# Editing a minibinder against a zinc-ribbon domain-containing protein

Target, a zinc-ribbon domain-containing protein: MIDKYLYYSTGSIKKINPDWVVEQLANEGYTMLSTYESINKPFKFICPNGHKNKITLNNWNQSKRCSMCSHNNVYRNDGAKSFFEKFGYTIIEGEYKNNRSPMKYVCSKGHINTVTLSALKHYNSTCPYCKGTRTSIEDVRKFLSDRGCELLRPLIDFKQEYKVVYKNAKGEIKEKYWRTIKTTKKL

Starting binder: SEIEEAIREIERRMQQWRRRLRRVQQHPPSSASERRAQRRFRRFAQRRLRHYSRVLANLRAQLQ

Folding the sequences together gives this model.
């Protein structure tokens, strides 16, 4: 994450960080061609459609975008993508129509989920696999392999009472509920 | 499969970033401000490409 502000050595704010401005534009598919200087001084950019244009950060903050593009709809889809990218999430399916549109994404660890922008923004509904509220086959495999075991069959049931078949470090084939495996010292 | 679809989308995103980098090369900087801006964008784009490479590795591991 890039800090919004640059600071004097005293800790007081010096100015808005030009690298942060690059990040804001880049998250919406805009490529800056000149450096941010001040809020009302125009900087050059290339828009997602390839237009070369200028804007001020003040106008950008008022939701203005490339004047050579047809009206505003492209910006709203890029805004949703930009917000997901702040979490390291890449939208892979779903059309943004409003904040309740379901969006399928992949997280930084490769888990695939669906969430709305509203749930992510207002309720911090982040990846349930990363939080540990949902278990994937890959999480089970990793848990077992970290302990010298090998997963032999995939999970069949998505409920808490998963039966797992695995080979332990001694080569013994075991069958236990996942709930039991999570709390067992010796597998 | 869903994982294979995610892989294709990540690859598509990486290709878009590579095209953006090539497009910047087509706009040679004519000032110190423009040189700084292009350096900043290249750094950001490379960071983004590294992120997608990690996501891609994690997705491909799920196919084995």
């Amino acid at each position: 994450m890039i800090d919004k502000y640059l600071y004097y050595s005293t800790g007081s704010i010096k100015k808005i960080n030009p690298d942060w401005v690059v990040e804001q534009l880049a998250n919406e598919g805009y490529t800056m061609l000149s450096t941010y200087e001040s809020i009302n001084k125009p900087f050059k950019f290339i828009c997602p459609n390839g237009h070369k244009n200028k804007i001020t950060l003040n106008n950008w903050n008022q939701s203005k975008r490339c004047s050579m593009c047809s009206h505003n709809n492209v910006y709203r889809n890029d805004g949703a993508k930009s917000f997901f990218e702040k979490f390291g999430y890449t939208i892979i399916e779903g059309e943004y129509k409003n904040n309740r549109s379901p969006m399928k994404y992949v997280c930084s660890k490769g888990h695939i989920n669906t969430v709305t922008l509203s749930a992510l923004k207002h309720y911090n509904s982040t990846c349930p696999y990363c939080k540990g509220t949902r278990t994937s086959i890959e999480d089970v495999r990793k848990f077992l392999s970290d302990r010298g075991c090998e997963l032999l069959r995939p999970l069949i049931d998505f409920k808490q009472e998963y039966k797992v078949v695995y080979k332990n470090a001694k080569g013994e084939i075991k069958e236990k509920y996942w709930r039991t495996i999570k709390t067992t010292k010796k597998l | 499969s869903e994982i294979e679809e995610a892989i294709r989308e990540i690859e598509r995103r990486m290709q878009q970033w590579r095209r953006r980098l090539r497009r910047v090369q087509q706009h040679p900087p004519s000032s110190a401000s423009e040189r700084r801006a292009q350096r900043r964008f290249r750094r950001f784009a490379q960071r983004r490409l590294r992120h997608y490479s990690r996501v891609l590795a994690n997705l491909r591991a799920q196919l084995q």

All structures and binding effects described here are predicted by computation, and none is measured.

## Aspartate in place of Glu9, glutamate in place of Arg23, tyrosine in place of Arg48

Where does this candidate stand against the starting binder in predicted binding?

Prediction: Far behind. In the first helix, Glu9 and Arg23 originally touch target Ile92 and Ile46, while Arg48 in the second pairs with target Glu85. The candidate cannot be placed reliably, and no single edit can be blamed. The starting binder remains the parent sequence, the best design so far.

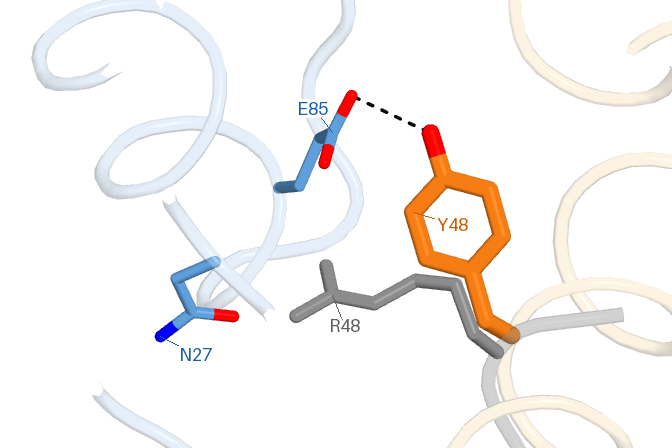
Tyrosine in place of Arg48 near target Asn27 and Glu85, with the old side chain gray, the new orange and target residues blue. Here and below, any dashes link polar atoms that lie close in one sampled model; only those that persist from model to model count as bonds in the text.

## Threonine in place of Ala37

Is this second-helix edit expected to weaken binding?

Prediction: No, it strengthens it. Alanine touches target Leu33 and Ser34, hydrogen-bonding to Thr35 through its backbone. Threonine rests against target Met32, Ser34 and Thr35 and also bonds to Thr35, so its hydroxyl and extra bulk plausibly suit this polar loop. Nearby, binder Gln38 gains a hydrogen bond. The edit is kept.

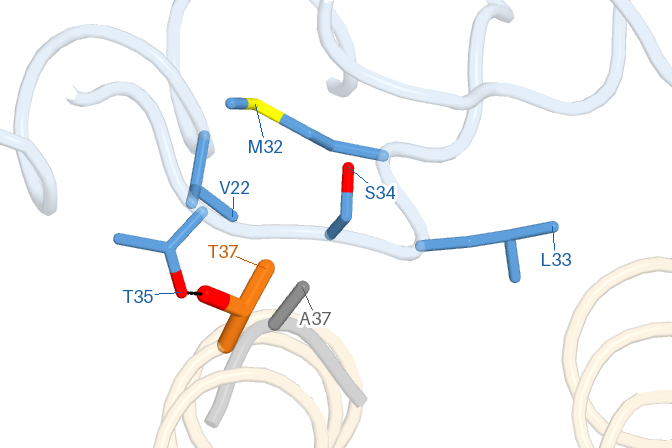
Threonine in place of Ala37, beside target Met32, Ser34 and Thr35.

## Methionine in place of Tyr52

Consider this second-helix edit. Does it raise, lower or preserve modelled binding?

Prediction: It lowers it. Tyrosine hydrogen-bonds to target Glu85 and leans on Thr90. Methionine makes no lasting contact, probably because it lacks both the hydroxyl and the rigid ring. Tyr52 stays.

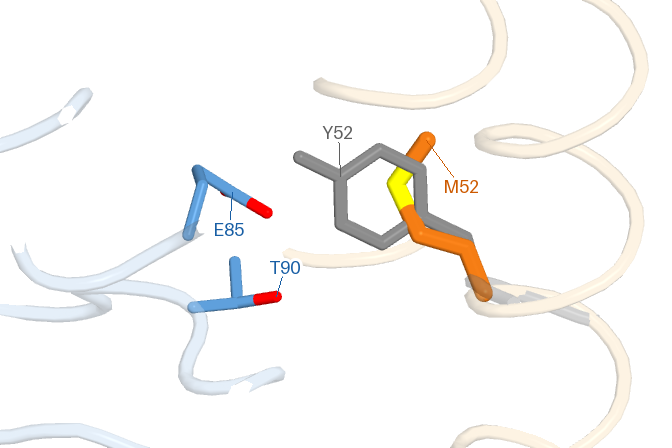
Methionine in place of Tyr52, with target Glu85 and Thr90.

## Threonine in place of Gln38

Does this second-helix edit impair predicted binding?

Prediction: No, binding is about the same. Glutamine touches target Leu33 and hydrogen-bonds to its backbone, whereas the shorter threonine only grazes it. That bond appears dispensable. The parent sequence is unchanged.

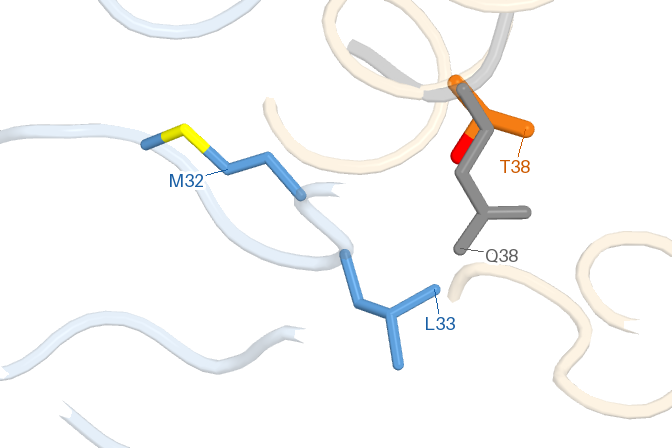
Threonine in place of Gln38, with target Met32 and Leu33.

## Leucine in place of Arg13

How does this candidate's computed binding compare with the parent sequence's?

Prediction: It falls behind. Although close to the target's positive Lys81, this first-helix arginine pairs with Glu85, touches Thr90 and bonds to the Ile91 backbone. Leucine merely brushes Thr90, suggesting that arginine's contacts outweigh the repulsion. Arg13 stays.

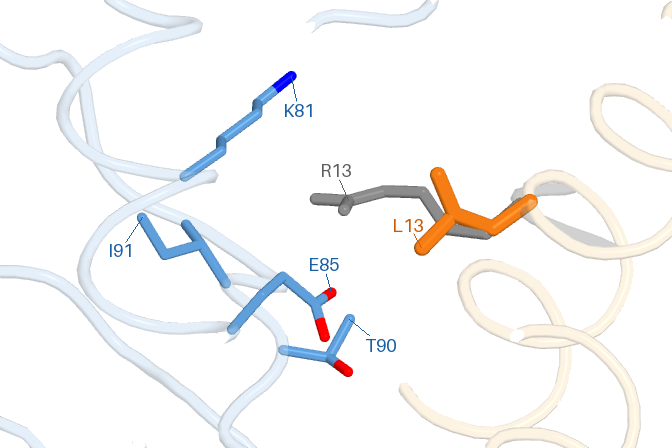
Leucine in place of Arg13, with target Lys81, Glu85, Thr90 and Ile91.

## Asparagine in place of Phe44

Does this second-helix edit make a weaker predicted binder?

Prediction: Yes, much weaker. Phenylalanine covers Glu23 and Ala26 on a target helix. The small, polar asparagine holds no steady contact and the binder shifts, suggesting that nonpolar bulk here helps seat it. Phe44 stays.

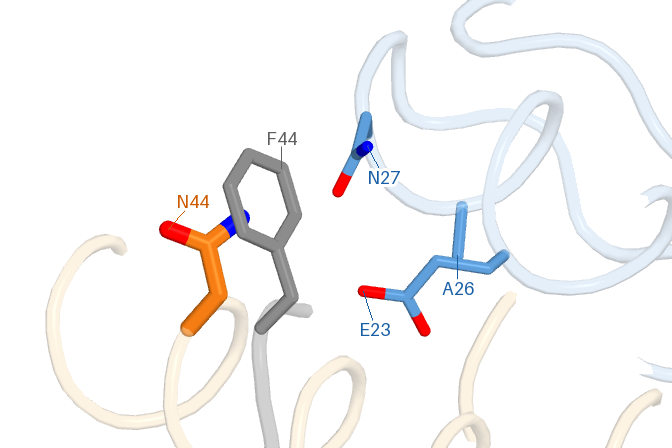
Asparagine in place of Phe44, with target Glu23, Ala26 and Asn27.

## Arginine in place of Glu34

Consider this second-helix charge reversal. Does expected binding rise, fall or hold?

Prediction: It falls. Glutamate touches target Ser34 and forms a salt bridge with Lys44. Arginine puts a positive charge beside that lysine, probably turning attraction into repulsion. Glu34 stays.

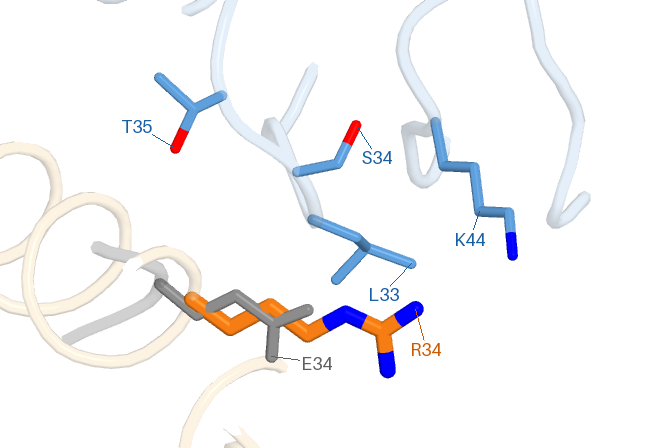
Arginine in place of Glu34, near target Ser34 and Lys44.

## Arginine in place of Gln62

Does this edit near the second helix's end impair modelled binding?

Prediction: No, it improves it. Glutamine hydrogen-bonds to the backbone of target Gly110. Arginine instead lies against Gly110 and His111 and forms a salt bridge with target Asp139, so its reach and charge probably help. The edit joins the parent sequence.

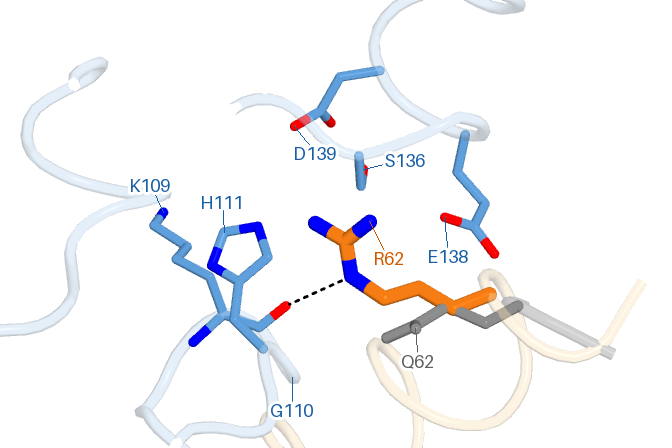
Arginine in place of Gln62, with target Gly110, His111 and Asp139.

## Alanine in place of Glu9

Where does this first-helix edit leave predicted binding relative to the parent sequence?

Prediction: Behind it. Both residues touch target Ile92, so the contacts do not explain the loss. Glu9 stays.

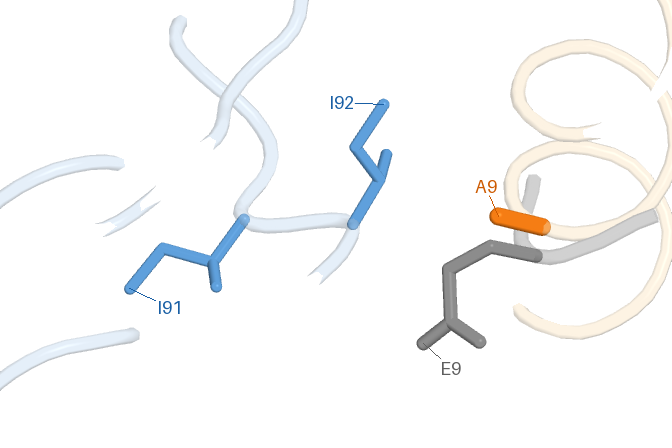
Alanine in place of Glu9, with target Ile91 and Ile92.

## Glutamine in place of Arg23

Is this first-helix edit expected to weaken binding?

Prediction: Yes, it weakens it. Glutamine is shorter and uncharged, yet rests on target Ile46 as arginine does, leaving the cause unclear. Arg23 stays.

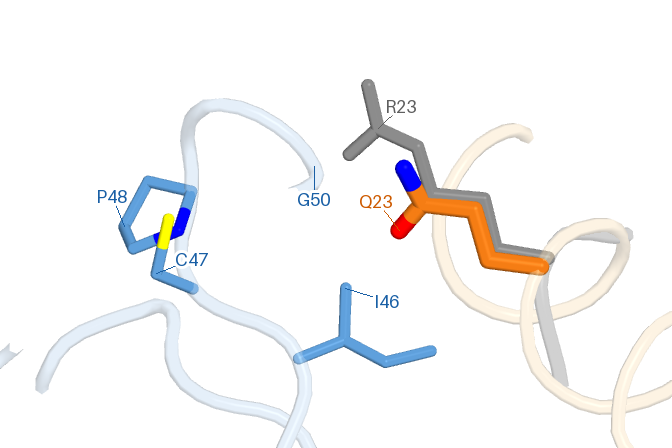
Glutamine in place of Arg23, near target Ile46 and Gly50.

## Isoleucine in place of Glu9, tryptophan in place of Glu34, lysine in place of Arg40

Consider these edits together. Do they raise, lower or preserve computed binding?

Prediction: They lower it sharply, and the binder shifts. Ile9 still touches target Ile92, but Trp34 trades target Ser34 and the Lys44 salt bridge for Asp19 and Val22. In the second helix, Arg40 touches those same two residues and pairs with target Glu23, whereas lysine only skims target Asn27. Lost charge pairs may contribute, though the effects cannot be separated. None of the edits is kept.

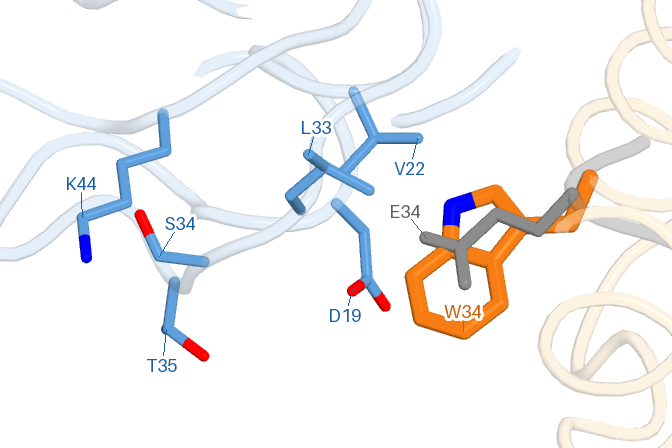
Tryptophan in place of Glu34, with target Asp19, Val22, Ser34 and Lys44.

## Tryptophan in place of His51

Does this second-helix edit impair predicted binding?

Prediction: Yes, severely. Histidine sits against target Gly88 and Ser108, bonding to the Gly88 backbone. Tryptophan touches target Glu85 and Gly88 without that bond, and binder Arg20 loses its bonds to the target backbone too. The larger ring may disturb the wider fit. His51 stays.

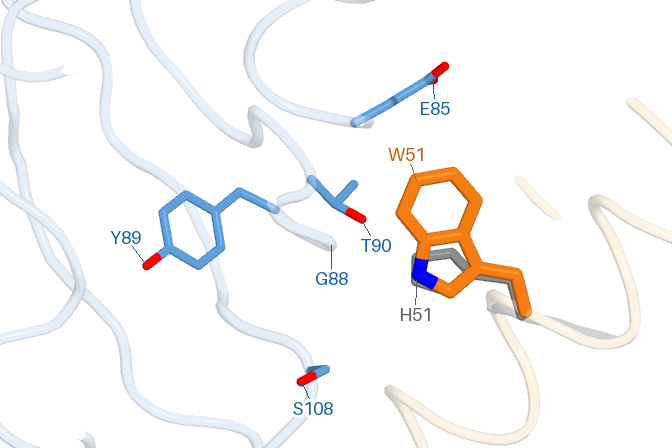
Tryptophan in place of His51, with target Glu85, Gly88 and Ser108.

## Tyrosine in place of Arg47

Where does this candidate stand against the parent sequence in modelled binding?

Prediction: Behind it. This second-helix arginine forms a salt bridge with target Glu23, while the neutral tyrosine finds no stable partner. Losing the charge pair is the likely cost. Arg47 stays.

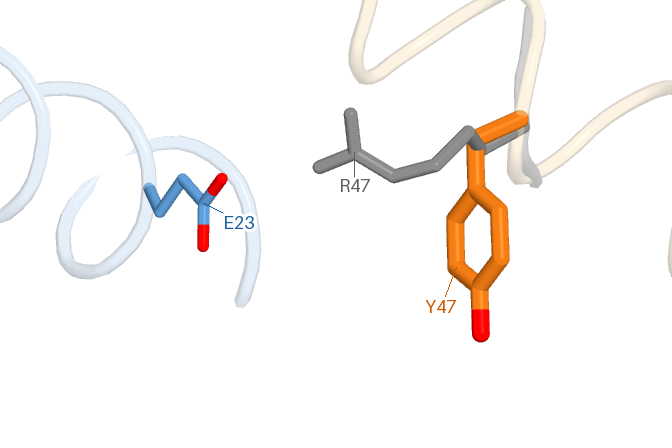
Tyrosine in place of Arg47, with target Glu23.

## Valine in place of Gln38

Does this edit make a weaker predicted binder?

Prediction: No, binding is essentially unchanged. Like threonine, valine gives up the hydrogen bond to target Leu33 and scarcely reaches it, again suggesting a tolerant position. The parent sequence keeps Gln38.

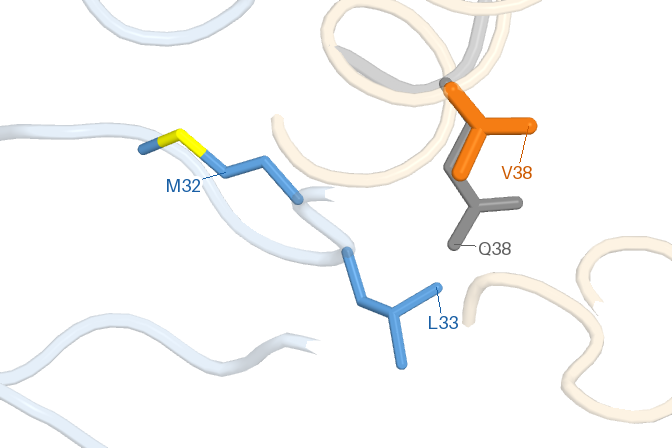
Valine in place of Gln38, with target Met32 and Leu33.

## Asparagine in place of Glu9, isoleucine in place of Arg13, lysine in place of Arg20

Consider these first-helix edits. Does expected binding rise, fall or hold?

Prediction: It falls steeply. Asn9 still touches target Ile92, but Ile13 loses arginine's salt bridge and hydrogen bond. Arg20 bonds to target Thr31 and the backbones of Ala26 and Tyr30, whereas lysine retains only the contact with Gly29. Lysine keeps the charge but apparently cannot replace arginine's spread of hydrogen-bond donors. Each edit's share is unknown, and all are dropped.

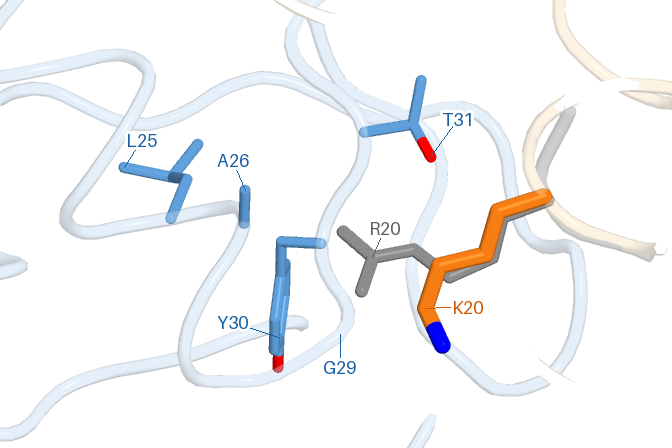
Lysine in place of Arg20, with target Ala26, Gly29, Tyr30 and Thr31.

## Tyrosine in place of His27, histidine in place of Gln38, isoleucine in place of Phe44

Do these edits impair computed binding?

Prediction: No, they improve it. In the binder's loop, Tyr27 meets target Leu33, Ile46 and Lys52, as histidine does. His38 touches Leu33 without glutamine's hydrogen bond. Ile44 keeps target Glu23 and Ala26 and exchanges Asn27 for Val22, supplying the nonpolar surface that asparagine lacks. Binder Arg36 also gains a salt bridge with target Asp19, while Arg40 loses its bridge to Glu23. Better packing is plausible, but no edit can be credited alone. All three are kept.

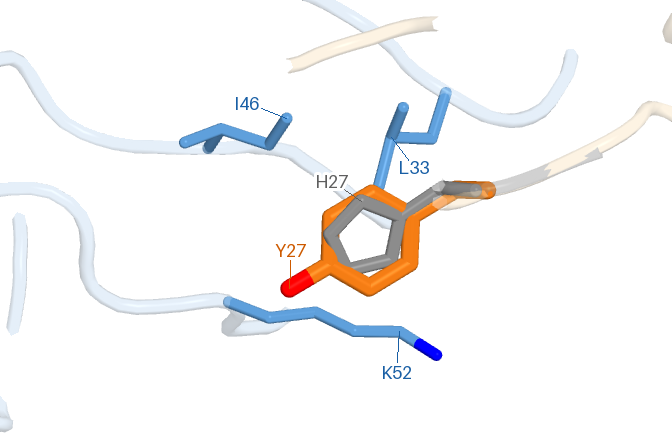
Tyrosine in place of His27, with target Leu33, Ile46 and Lys52.

## Aspartate in place of Glu9, glutamate in place of Arg36, arginine in place of Asn58

How does this candidate's predicted binding compare with the parent sequence's?

Prediction: It is far behind. Before the edits, Glu9 touches target Ile92, and in the second helix Arg36 pairs with target Asp19 while Asn58 bonds to the target's Ser108 backbone. Glu36 might repel Asp19, but without a dependable model of the complex this is conjecture. The edits are discarded.

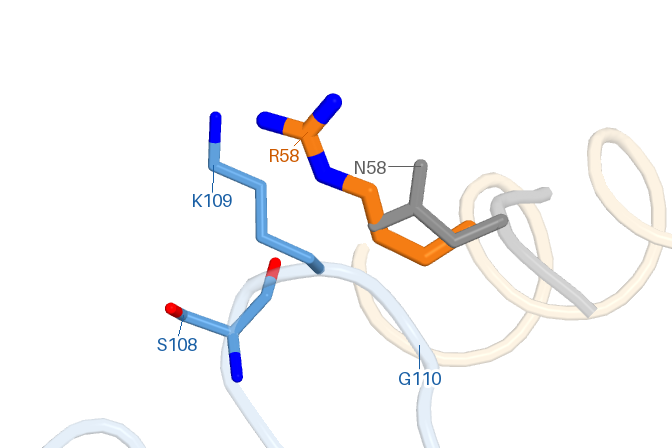
Arginine in place of Asn58, with target Ser108, Lys109 and Gly110.

## Arginine in place of Leu59

Is this second-helix edit expected to weaken binding?

Prediction: Yes, it weakens it. Leucine nestles against target Val106 and Gly110. Arginine bonds to the Gly110 backbone and pairs with target Glu138, but leaves Val106, and binder Glu34 loses its salt bridge. The new polar contacts apparently do not repay those losses. Leu59 stays.

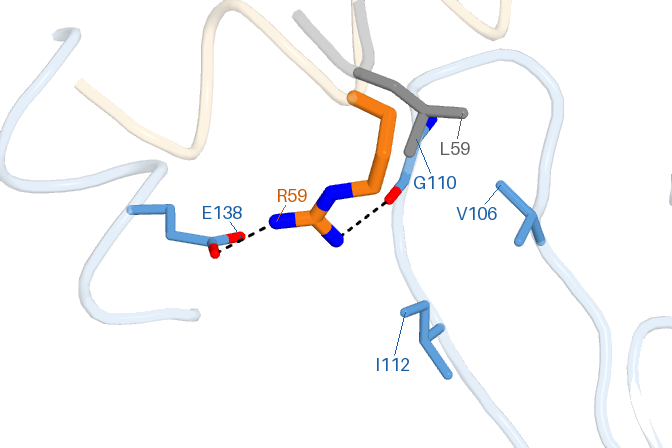
Arginine in place of Leu59, with target Val106, Gly110 and Glu138.

## What this target wants from a binder

The best design carries Tyr27, Thr37, His38, Ile44 and Arg62, and is predicted to bind far better than the starting binder, with a confidently modelled interface.

Final sequence: SEIEEAIREIERRMQQWRRRLRRVQQYPPSSASERRTHRRFRRIAQRRLRHYSRVLANLRARLQ

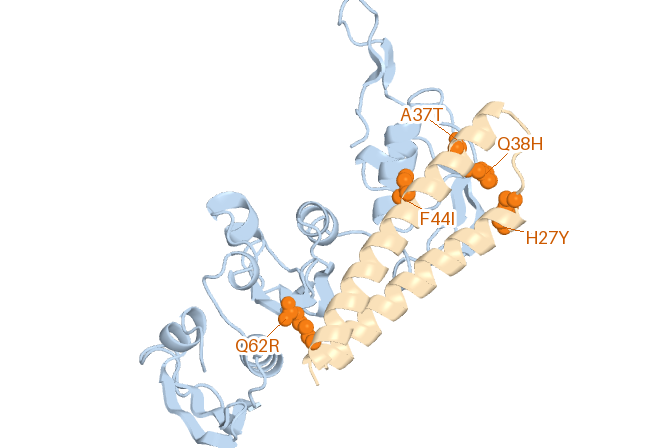
The final complex, with the target pale blue, the binder pale orange and the changed side chains as orange spheres.

On the binder, the predictions favor hydrogen-bonding side chains at Arg13, Thr37, His51 and Tyr52, and probably Arg20. They favor a negative Glu34 facing target Lys44, a positive Arg47 facing target Glu23, and the long Arg62 against target Gly110 and His111. Nonpolar side chains suit binder positions 44 and 59, and an aromatic ring fits at 27. Glu9 and Arg23 are preferred for unclear reasons, while position 38 tolerates variety.

The predictions advise against reversing the charge at 34, placing a small polar residue at 44, enlarging the ring at 51, trading the polar contacts at 13 or 52 for nonpolar side chains, and putting arginine at 59.